User: The target is antibiotic biosynthesis monooxygenase from Rhodobacterales: MSVIETVRYRLKDGATQKDALAAWEESQSFARAQNGFLGRKLAVTAEGDFLDHVEWASIEDAKSAAANFDPSKFPELLGLMKVLDESSMTMTHYEVLGEATA

The starting nanobody is: EVQLVESGGGLVQPGGSLTLSCAASGFTFSPPRMAWYRQAPGKKRELVAGILGTVYEKYMDSVKGRFTISRDNAKNSVYLQMNSLRAEDTAVYYCATAVDGYFLFDKPETYDLWGQGTLVTVSS

Co-folded model of the target and the binder:
Amino acid sequence: MSVIETVRYRLKDGATQKDALAAWEESQSFARAQNGFLGRKLAVTAEGDFLDHVEWASIEDAKSAAANFDPSKFPELLGLMKVLDESSMTMTHYEVLGEATA
Amino acid sequence: EVQLVESGGGLVQPGGSLTLSCAASGFTFSPPRMAWYRQAPGKKRELVAGILGTVYEKYMDSVKGRFTISRDNAKNSVYLQMNSLRAEDTAVYYCATAVDGYFLFDKPETYDLWGQGTLVTVSS
């Protein structure tokens, strides 16, 4: 059963939305290489609250990707870690119950 | 049978140094996220330092420049080098690990495993 992973955060003082998007784009090679990766979107509110929305083929794939999140092995992750305010970050996994497309 | 064991605590004078060690046993992998927390008498447990992989480190403000976290994946161990110790550093120090790498260092509920703690006393 596919899973939606949400990672919500604010940026560190001095980091911009442009910085966040660039760091997120740099991290895409990591995300695409993980088993079960289905898609990803980055969104933000007018107030600067970010949502990184990732779809995985299963909860086990999402957990495996989290276990692989290691910037010493994947330096493309370092940009995100420099711009995110870690204390504001939350991650939640949702089991997909239904889907509708246009 | 998976466990974390801290060592290296003790009594030290202000300005002194200690190295804490935390050895993991029963693991067949190196957890990506490891951290040191501490709890002083009458206070809540607080993050001291965290490490993700071997390259990303986070420190609480009051220990920056004095404490260094490191890890040795071959020994399945994490270390805390504590220099220029102060009386306010007196606490029980705990190590913790998590299998996820999303650098949620300051969220104690996200750690899978905790050690029993090692006491550090900084006193004249």

Where do they meet?

Reply: The nanobody's CDR2 and CDR3 loops cover a largely hydrophobic patch around target Phe69, Met81, Leu84 and Met89, while CDR1 touches target Ala67. Numbering is sequential along each chain, not an antibody scheme. Every structure, gain, loss and unchanged result here is computed rather than measured.

User: What do L52I and D100Y do?

Reply: Binder Leu52 rests against target Phe69, Pro71 and Met81, while Asp100 grazes target Ala66 and Ala67. Predicted affinity is lower, so the starting design remains the incumbent, the best so far and the basis for the next mutant. Tyr100 meets target Lys63 and Ala66, but Ile52 keeps only Pro71, perhaps because its branching fits less well.

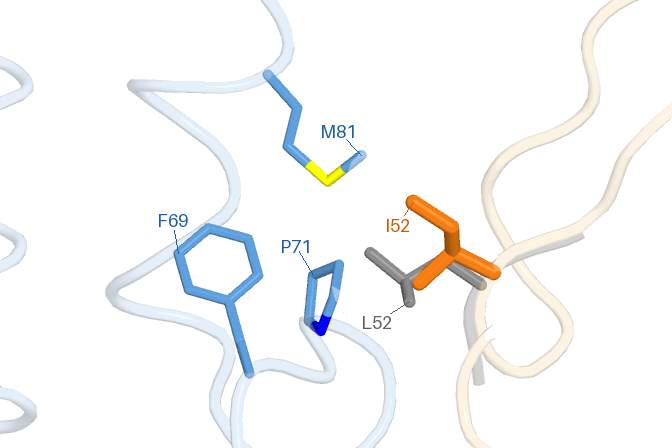
L52I beside target Phe69, Pro71 and Met81, with the old side chain gray, the new one orange and target residues blue. These views use one predicted model apiece and draw its polar contacts as dashes; the description keeps to bonds found in a majority of the models.

User: What about S30N and L104I?

Reply: Binder Ser30 has no stable contact, and Leu104 lies against target Met89. This mutant has higher predicted affinity and becomes the incumbent. Ile104 adds target Thr90, Asn30 brushes target Lys73, and a backbone hydrogen bond from binder Val99 to target Ala67 replaces one from binder Gly101 to target Ala66. CDR3 may sit better, though neither substitution is tested alone.

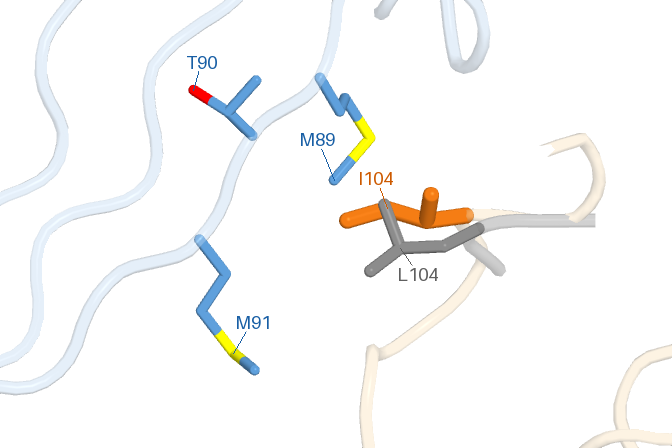
L104I beside target Met89, Thr90 and Met91.

User: And R33L, T54S and D100G?

Reply: Binder Arg33 has no lasting partner, Thr54 hydrogen-bonds to target Ser72, and Asp100 skims target Ala66. Predicted affinity is essentially unchanged, and the incumbent stays. Ser54 retains the backbone bond to Ser72, while binder Val99 trades its bond to target Ala67 for packing and Pro32 loses that residue. The effects may be small or may cancel.

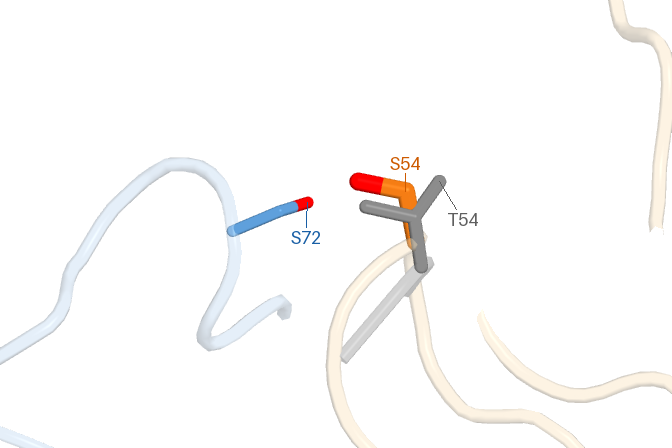
T54S beside target Ser72.

User: How do E57T, D100F and T110I fare?

Reply: Of these binder residues, only Asp100 reaches the target, lightly, at Ala66. Predicted affinity is higher, and all three substitutions carry forward. Phe100 nestles among target Ile59, Ala62, Lys63, Ala66, Met91 and His93, while Thr57 and Ile110 make no consistent contact. Burying a ring against this mostly nonpolar surface is a plausible explanation, though its contribution is not isolated.

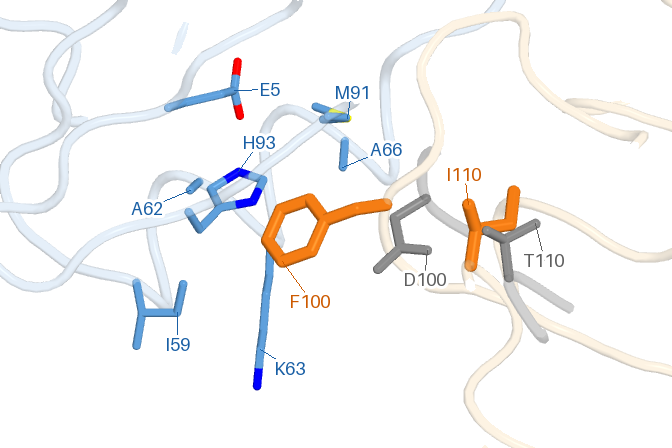
D100F and T110I with target Ile59, Lys63, Met91 and His93.

User: What happens with R33H and Y102R?

Reply: Binder Arg33 grazes target Ala66 and Phe69, and Tyr102 sits against target Val7, Phe69, Leu84 and Met89. Predicted affinity is much lower, with no reliable binding arrangement. A charge in Tyr102's hydrophobic surroundings could be costly, although His33 may contribute.

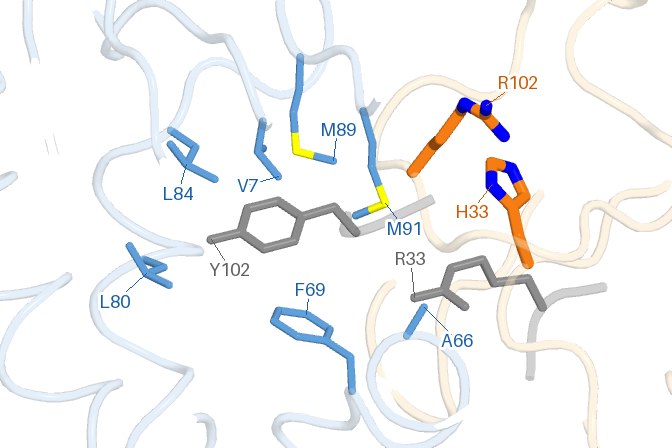
Y102R and R33H with target Val7, Ala66, Phe69 and Met89.

User: And Y102L, F105N and D106N?

Reply: Binder Tyr102 occupies that same patch, Phe105 brushes target Glu86, and Asp106 has no regular partner. The mutant is lower in predicted affinity. Leu102 still contacts target Val7, Phe69 and Met89, adding Met91, and Asn105 hydrogen-bonds to the target's Glu86 backbone. However, binder Leu52 loses target Phe69 and Ile104 loses target Met89, suggesting looser packing nearby.

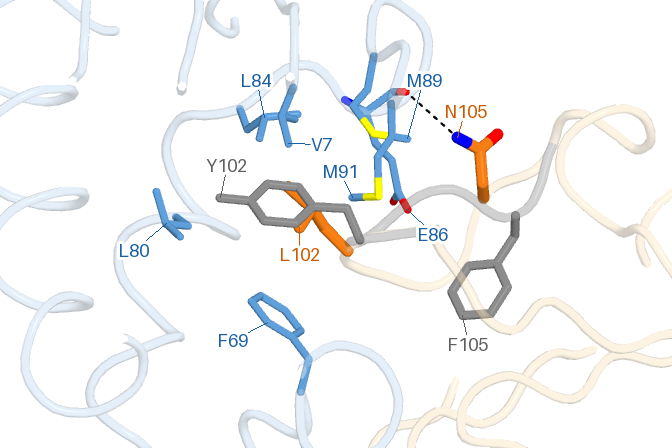
Y102L and F105N with target Phe69, Glu86 and Met89.

User: What does F105K do alone?

Reply: Binder Phe105 has only that glancing contact with target Glu86. Predicted affinity comes out lower. Lys105 hydrogen-bonds to the target backbone at Glu86 and Met89, but binder Phe103 loses target Phe69 and Leu80, and Ile104 loses target Met89. The new bonds and other added contacts apparently fail to repay the lost hydrophobic packing.

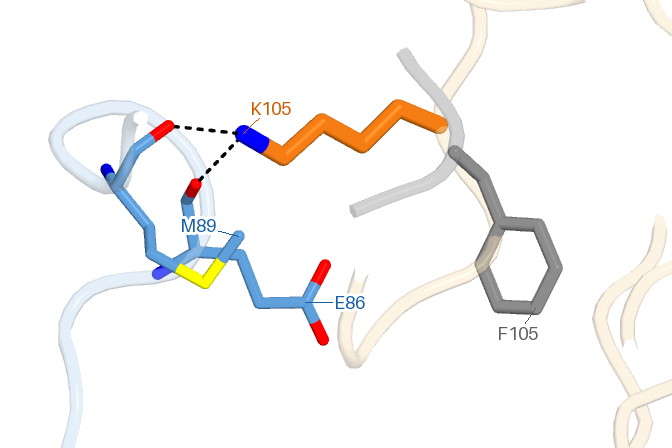
F105K beside target Glu86 and Met89.

User: How about Y56W, I104Y and D106E?

Reply: Binder Tyr56 leans on target Met81 and Ile104 on target Met89, while Asp106 is unengaged. Predicted affinity is far lower. Trp56 keeps Met81 and Glu106 stays free, but Tyr104 lies against target Glu86 and Ser87 instead of Met89. Its ring may be too bulky for isoleucine's place, though the other substitutions could matter.

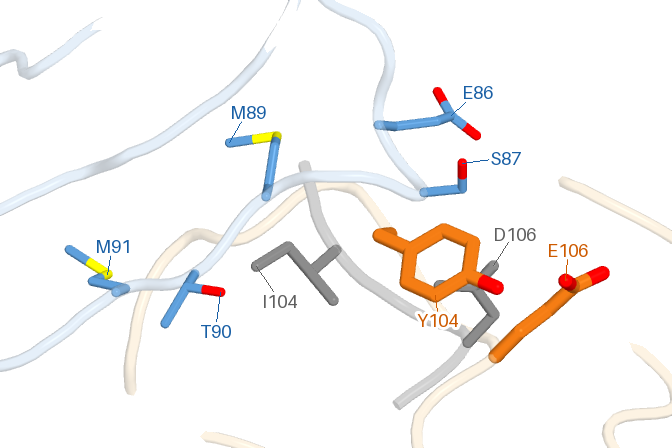
I104Y and D106E with target Glu86, Ser87 and Met89.

User: What about R33L by itself?

Reply: Binder Arg33 lightly touches target Ala66 and Phe69. Higher predicted affinity makes this mutant the incumbent. Leu33 has no persistent target contact, but binder Phe29 gains target Ser64, Pro32 gains target Phe69, and Leu52 exchanges target Phe69 for Met81, while some other contacts lapse. The benefit seems indirect, perhaps through loop positioning. Its earlier neutral showing involved other substitutions and a different incumbent.

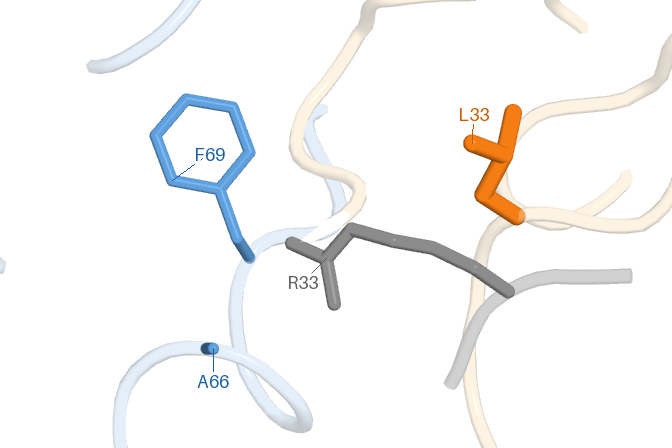
R33L with target Ala66 and Phe69.

User: What comes of T54V and F103I?

Reply: Binder Thr54 skims target Ser72, whereas Phe103 is surrounded by target Phe69, Leu80, Met81, Leu84, Glu86 and Met89. Predicted affinity is much lower, and the nanobody cannot be placed with confidence. Isoleucine is hydrophobic but probably cannot fill the ring's space; Val54's share is unknown.

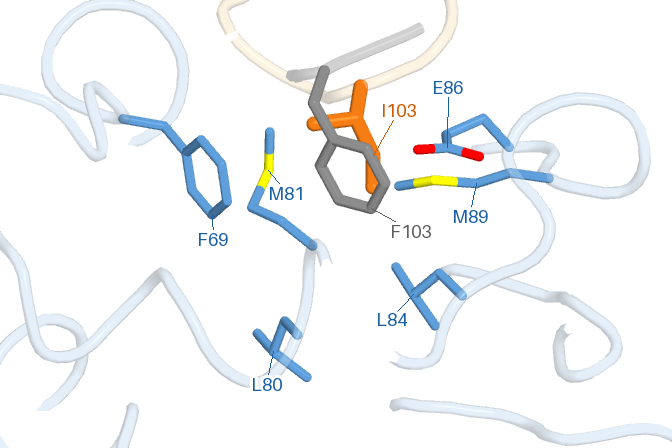
F103I among target Phe69, Met81, Leu84 and Met89.

User: And P32F, T54R and F100Y?

Reply: Binder Pro32 contacts target Ala67 and Phe69, Thr54 brushes target Ser72, and Phe100 lies along the target helix around Ala62, reaching His93. This mutant has far lower predicted affinity and no dependable structure for the complex. Added bulk at 32 or 54, or a buried hydroxyl at 100, could each interfere.

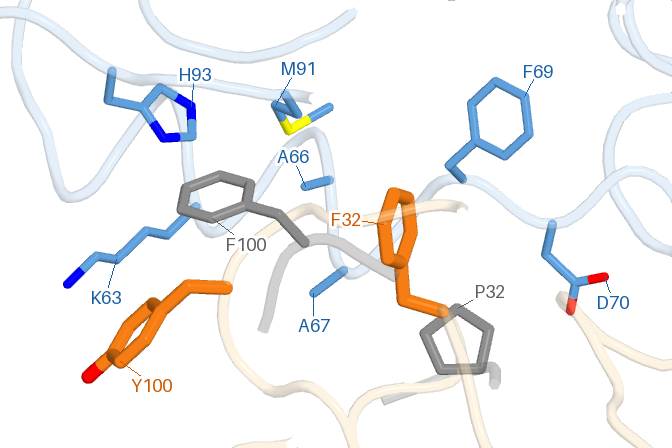
F100Y and P32F with target Lys63, Ala67, Phe69 and His93.

User: What do P32R, T54A and Y102V give?

Reply: Binder Pro32 and Thr54 sit as just described. Tyr102 now hydrogen-bonds to target Glu5 and touches target Ala66, Phe69 and Met91. Predicted affinity is sharply lower, and the binding geometry is uncertain. Valine lacks tyrosine's reach and hydroxyl, and replacing proline may also loosen CDR1.

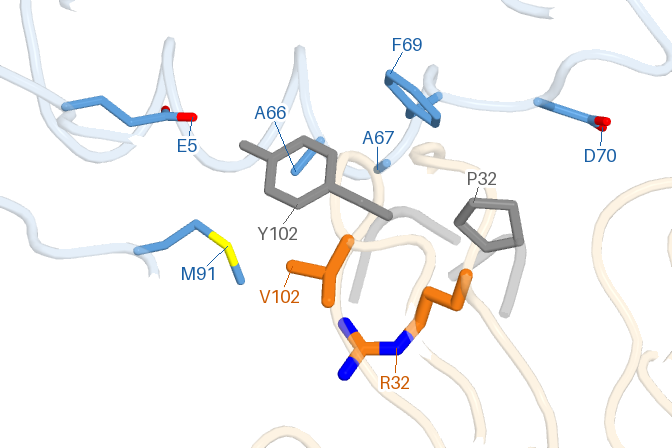
Y102V and P32R laid onto the incumbent's pose, near target Glu5, Ala67 and Phe69.

User: How do F29A, Y56K and F103E compare?

Reply: Binder Phe29 covers target Ser64 and Ala67, Tyr56 meets target Pro71, Ser72, Leu78 and Met81, and Phe103 fills the central patch. Predicted affinity is much lower, without a trustworthy placement. Removing these rings while putting charges against nonpolar surfaces probably undermines the interface.

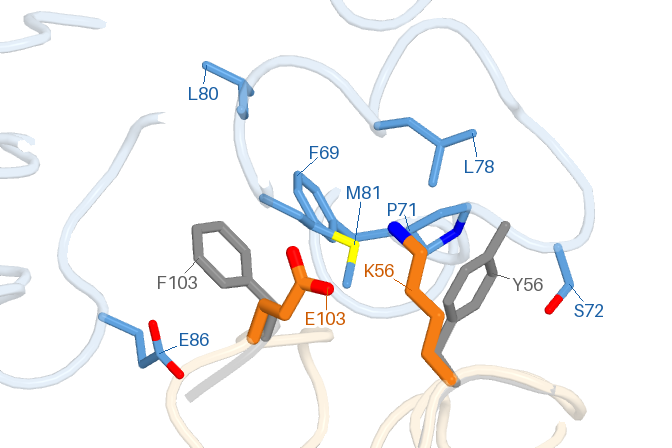
F103E and Y56K overlaid on the incumbent's pose, near target Phe69, Leu78 and Met81.

User: And F29M, Y56A and K107S?

Reply: Binder Phe29 and Tyr56 have those same partners, and Lys107 hydrogen-bonds to the target's Met89 backbone. The result is far lower predicted affinity, with no convincing complex. Alanine would cover less surface and serine may not reach that backbone, but their effects cannot be separated from Met29's.

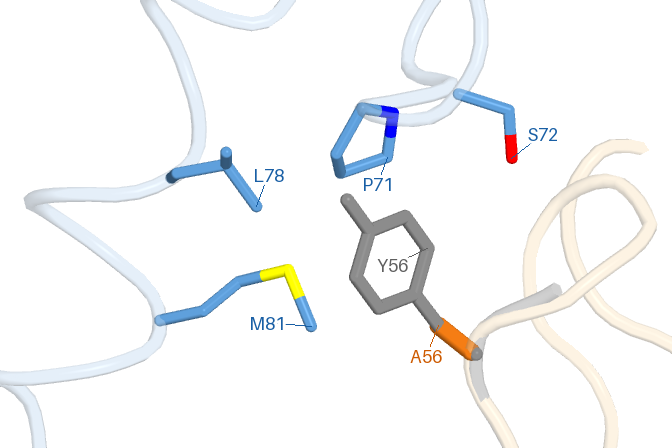
Y56A placed on the incumbent's pose, beside target Pro71, Ser72, Leu78 and Met81.

User: What about F29L, F103T and I110V?

Reply: Binder Phe29 touches target Ser64 and Ala67, Phe103 sits in the patch around target Phe69, and Ile110 now meets target Met91. Predicted affinity is much lower, and the arrangement is unresolved. Every substitution shrinks a side chain, and small, polar threonine seems especially ill suited to its surroundings.

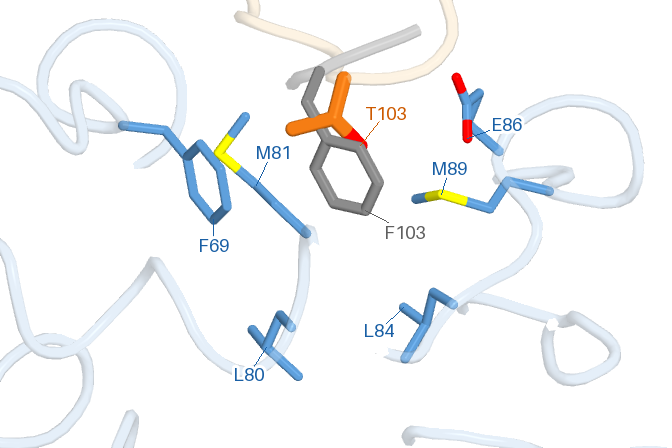
F103T laid onto the incumbent's pose, among target Phe69, Leu80, Leu84 and Met89.

User: What does K107V do?

Reply: Binder Lys107 donates a hydrogen bond to the backbone of target Met89. This substitution alone leaves predicted affinity far lower, with no reliable placement. Valine's short, nonpolar side chain cannot make that bond, and its branching might also disturb the loop.

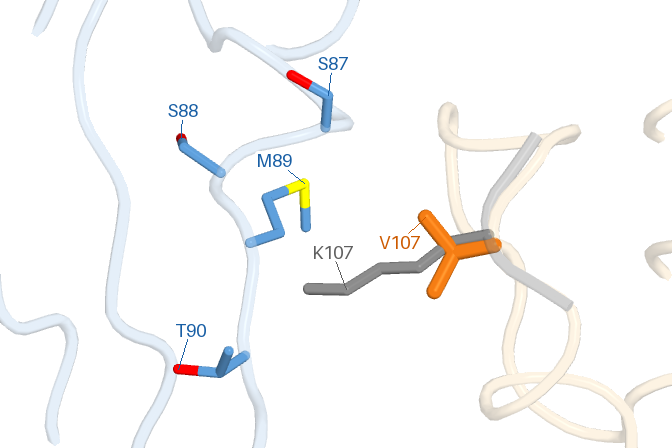
K107V overlaid on the incumbent's pose, beside target Ser88, Met89 and Thr90.

User: And F100E with K107Y?

Reply: Binder Phe100 rests on target Ile59, Ala62, Lys63, Ala66 and His93, while Lys107 holds the target's Met89 backbone. Predicted affinity is much lower, and no clear binding mode emerges. Glutamate brings charge to a mostly nonpolar surface, and tyrosine probably cannot reproduce lysine's bond; either could be responsible.

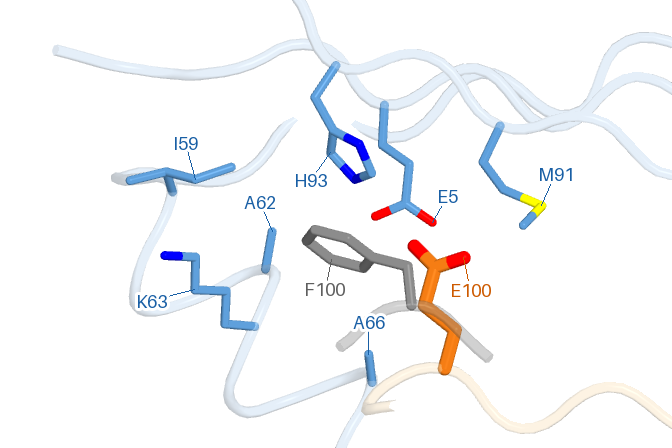
F100E placed on the incumbent's pose, near target Ile59, Ala62, Lys63 and His93.

User: Which design is best overall?

Reply: The incumbent carrying S30N, R33L, E57T, D100F, L104I and T110I, whose predicted affinity is far higher than the starting design's and whose interface is confidently modelled.

Its sequence is: EVQLVESGGGLVQPGGSLTLSCAASGFTFNPPLMAWYRQAPGKKRELVAGILGTVYTKYMDSVKGRFTISRDNAKNSVYLQMNSLRAEDTAVYYCATAVFGYFIFDKPEIYDLWGQGTLVTVSS

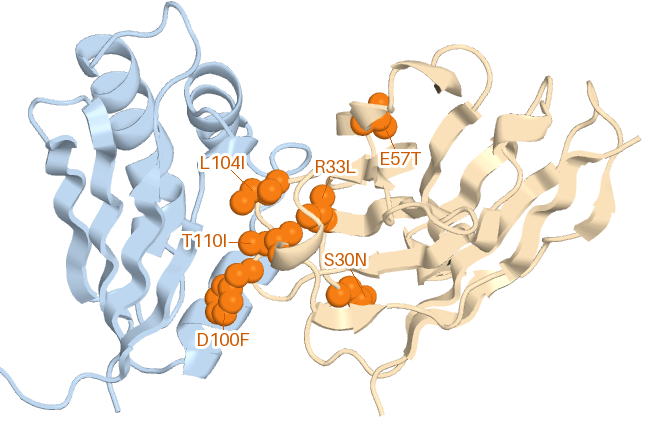
The final complex, with the target pale blue, the binder pale orange and side chains that differ from the start as orange spheres.

User: What does this target want from a binder?

Reply: The predictions favor an aromatic CDR3: Phe100 against the target helix around Ala62, Tyr102 reaching target Glu5 and Phe69, and Phe103 among target Phe69, Met81, Leu84 and Met89. They also favor aliphatic Ile104 on target Met89 and Met91, and Lys107 bonding to the Met89 backbone. Around this core, binder Phe29, Pro32, Leu52, Tyr56 and Ile110 supply packing, Lys58 forms a salt bridge with target Glu86, and leucine is preferred to arginine at binder position 33.

The predictions disfavor mutants that shrink the contacting rings, put charges on the hydrophobic patch or trade packing for peripheral hydrogen bonds. Only the preferences for binder Leu33, Phe105 and Lys107 rest on single substitutions; the others are inferred from combined changes and modelled contacts.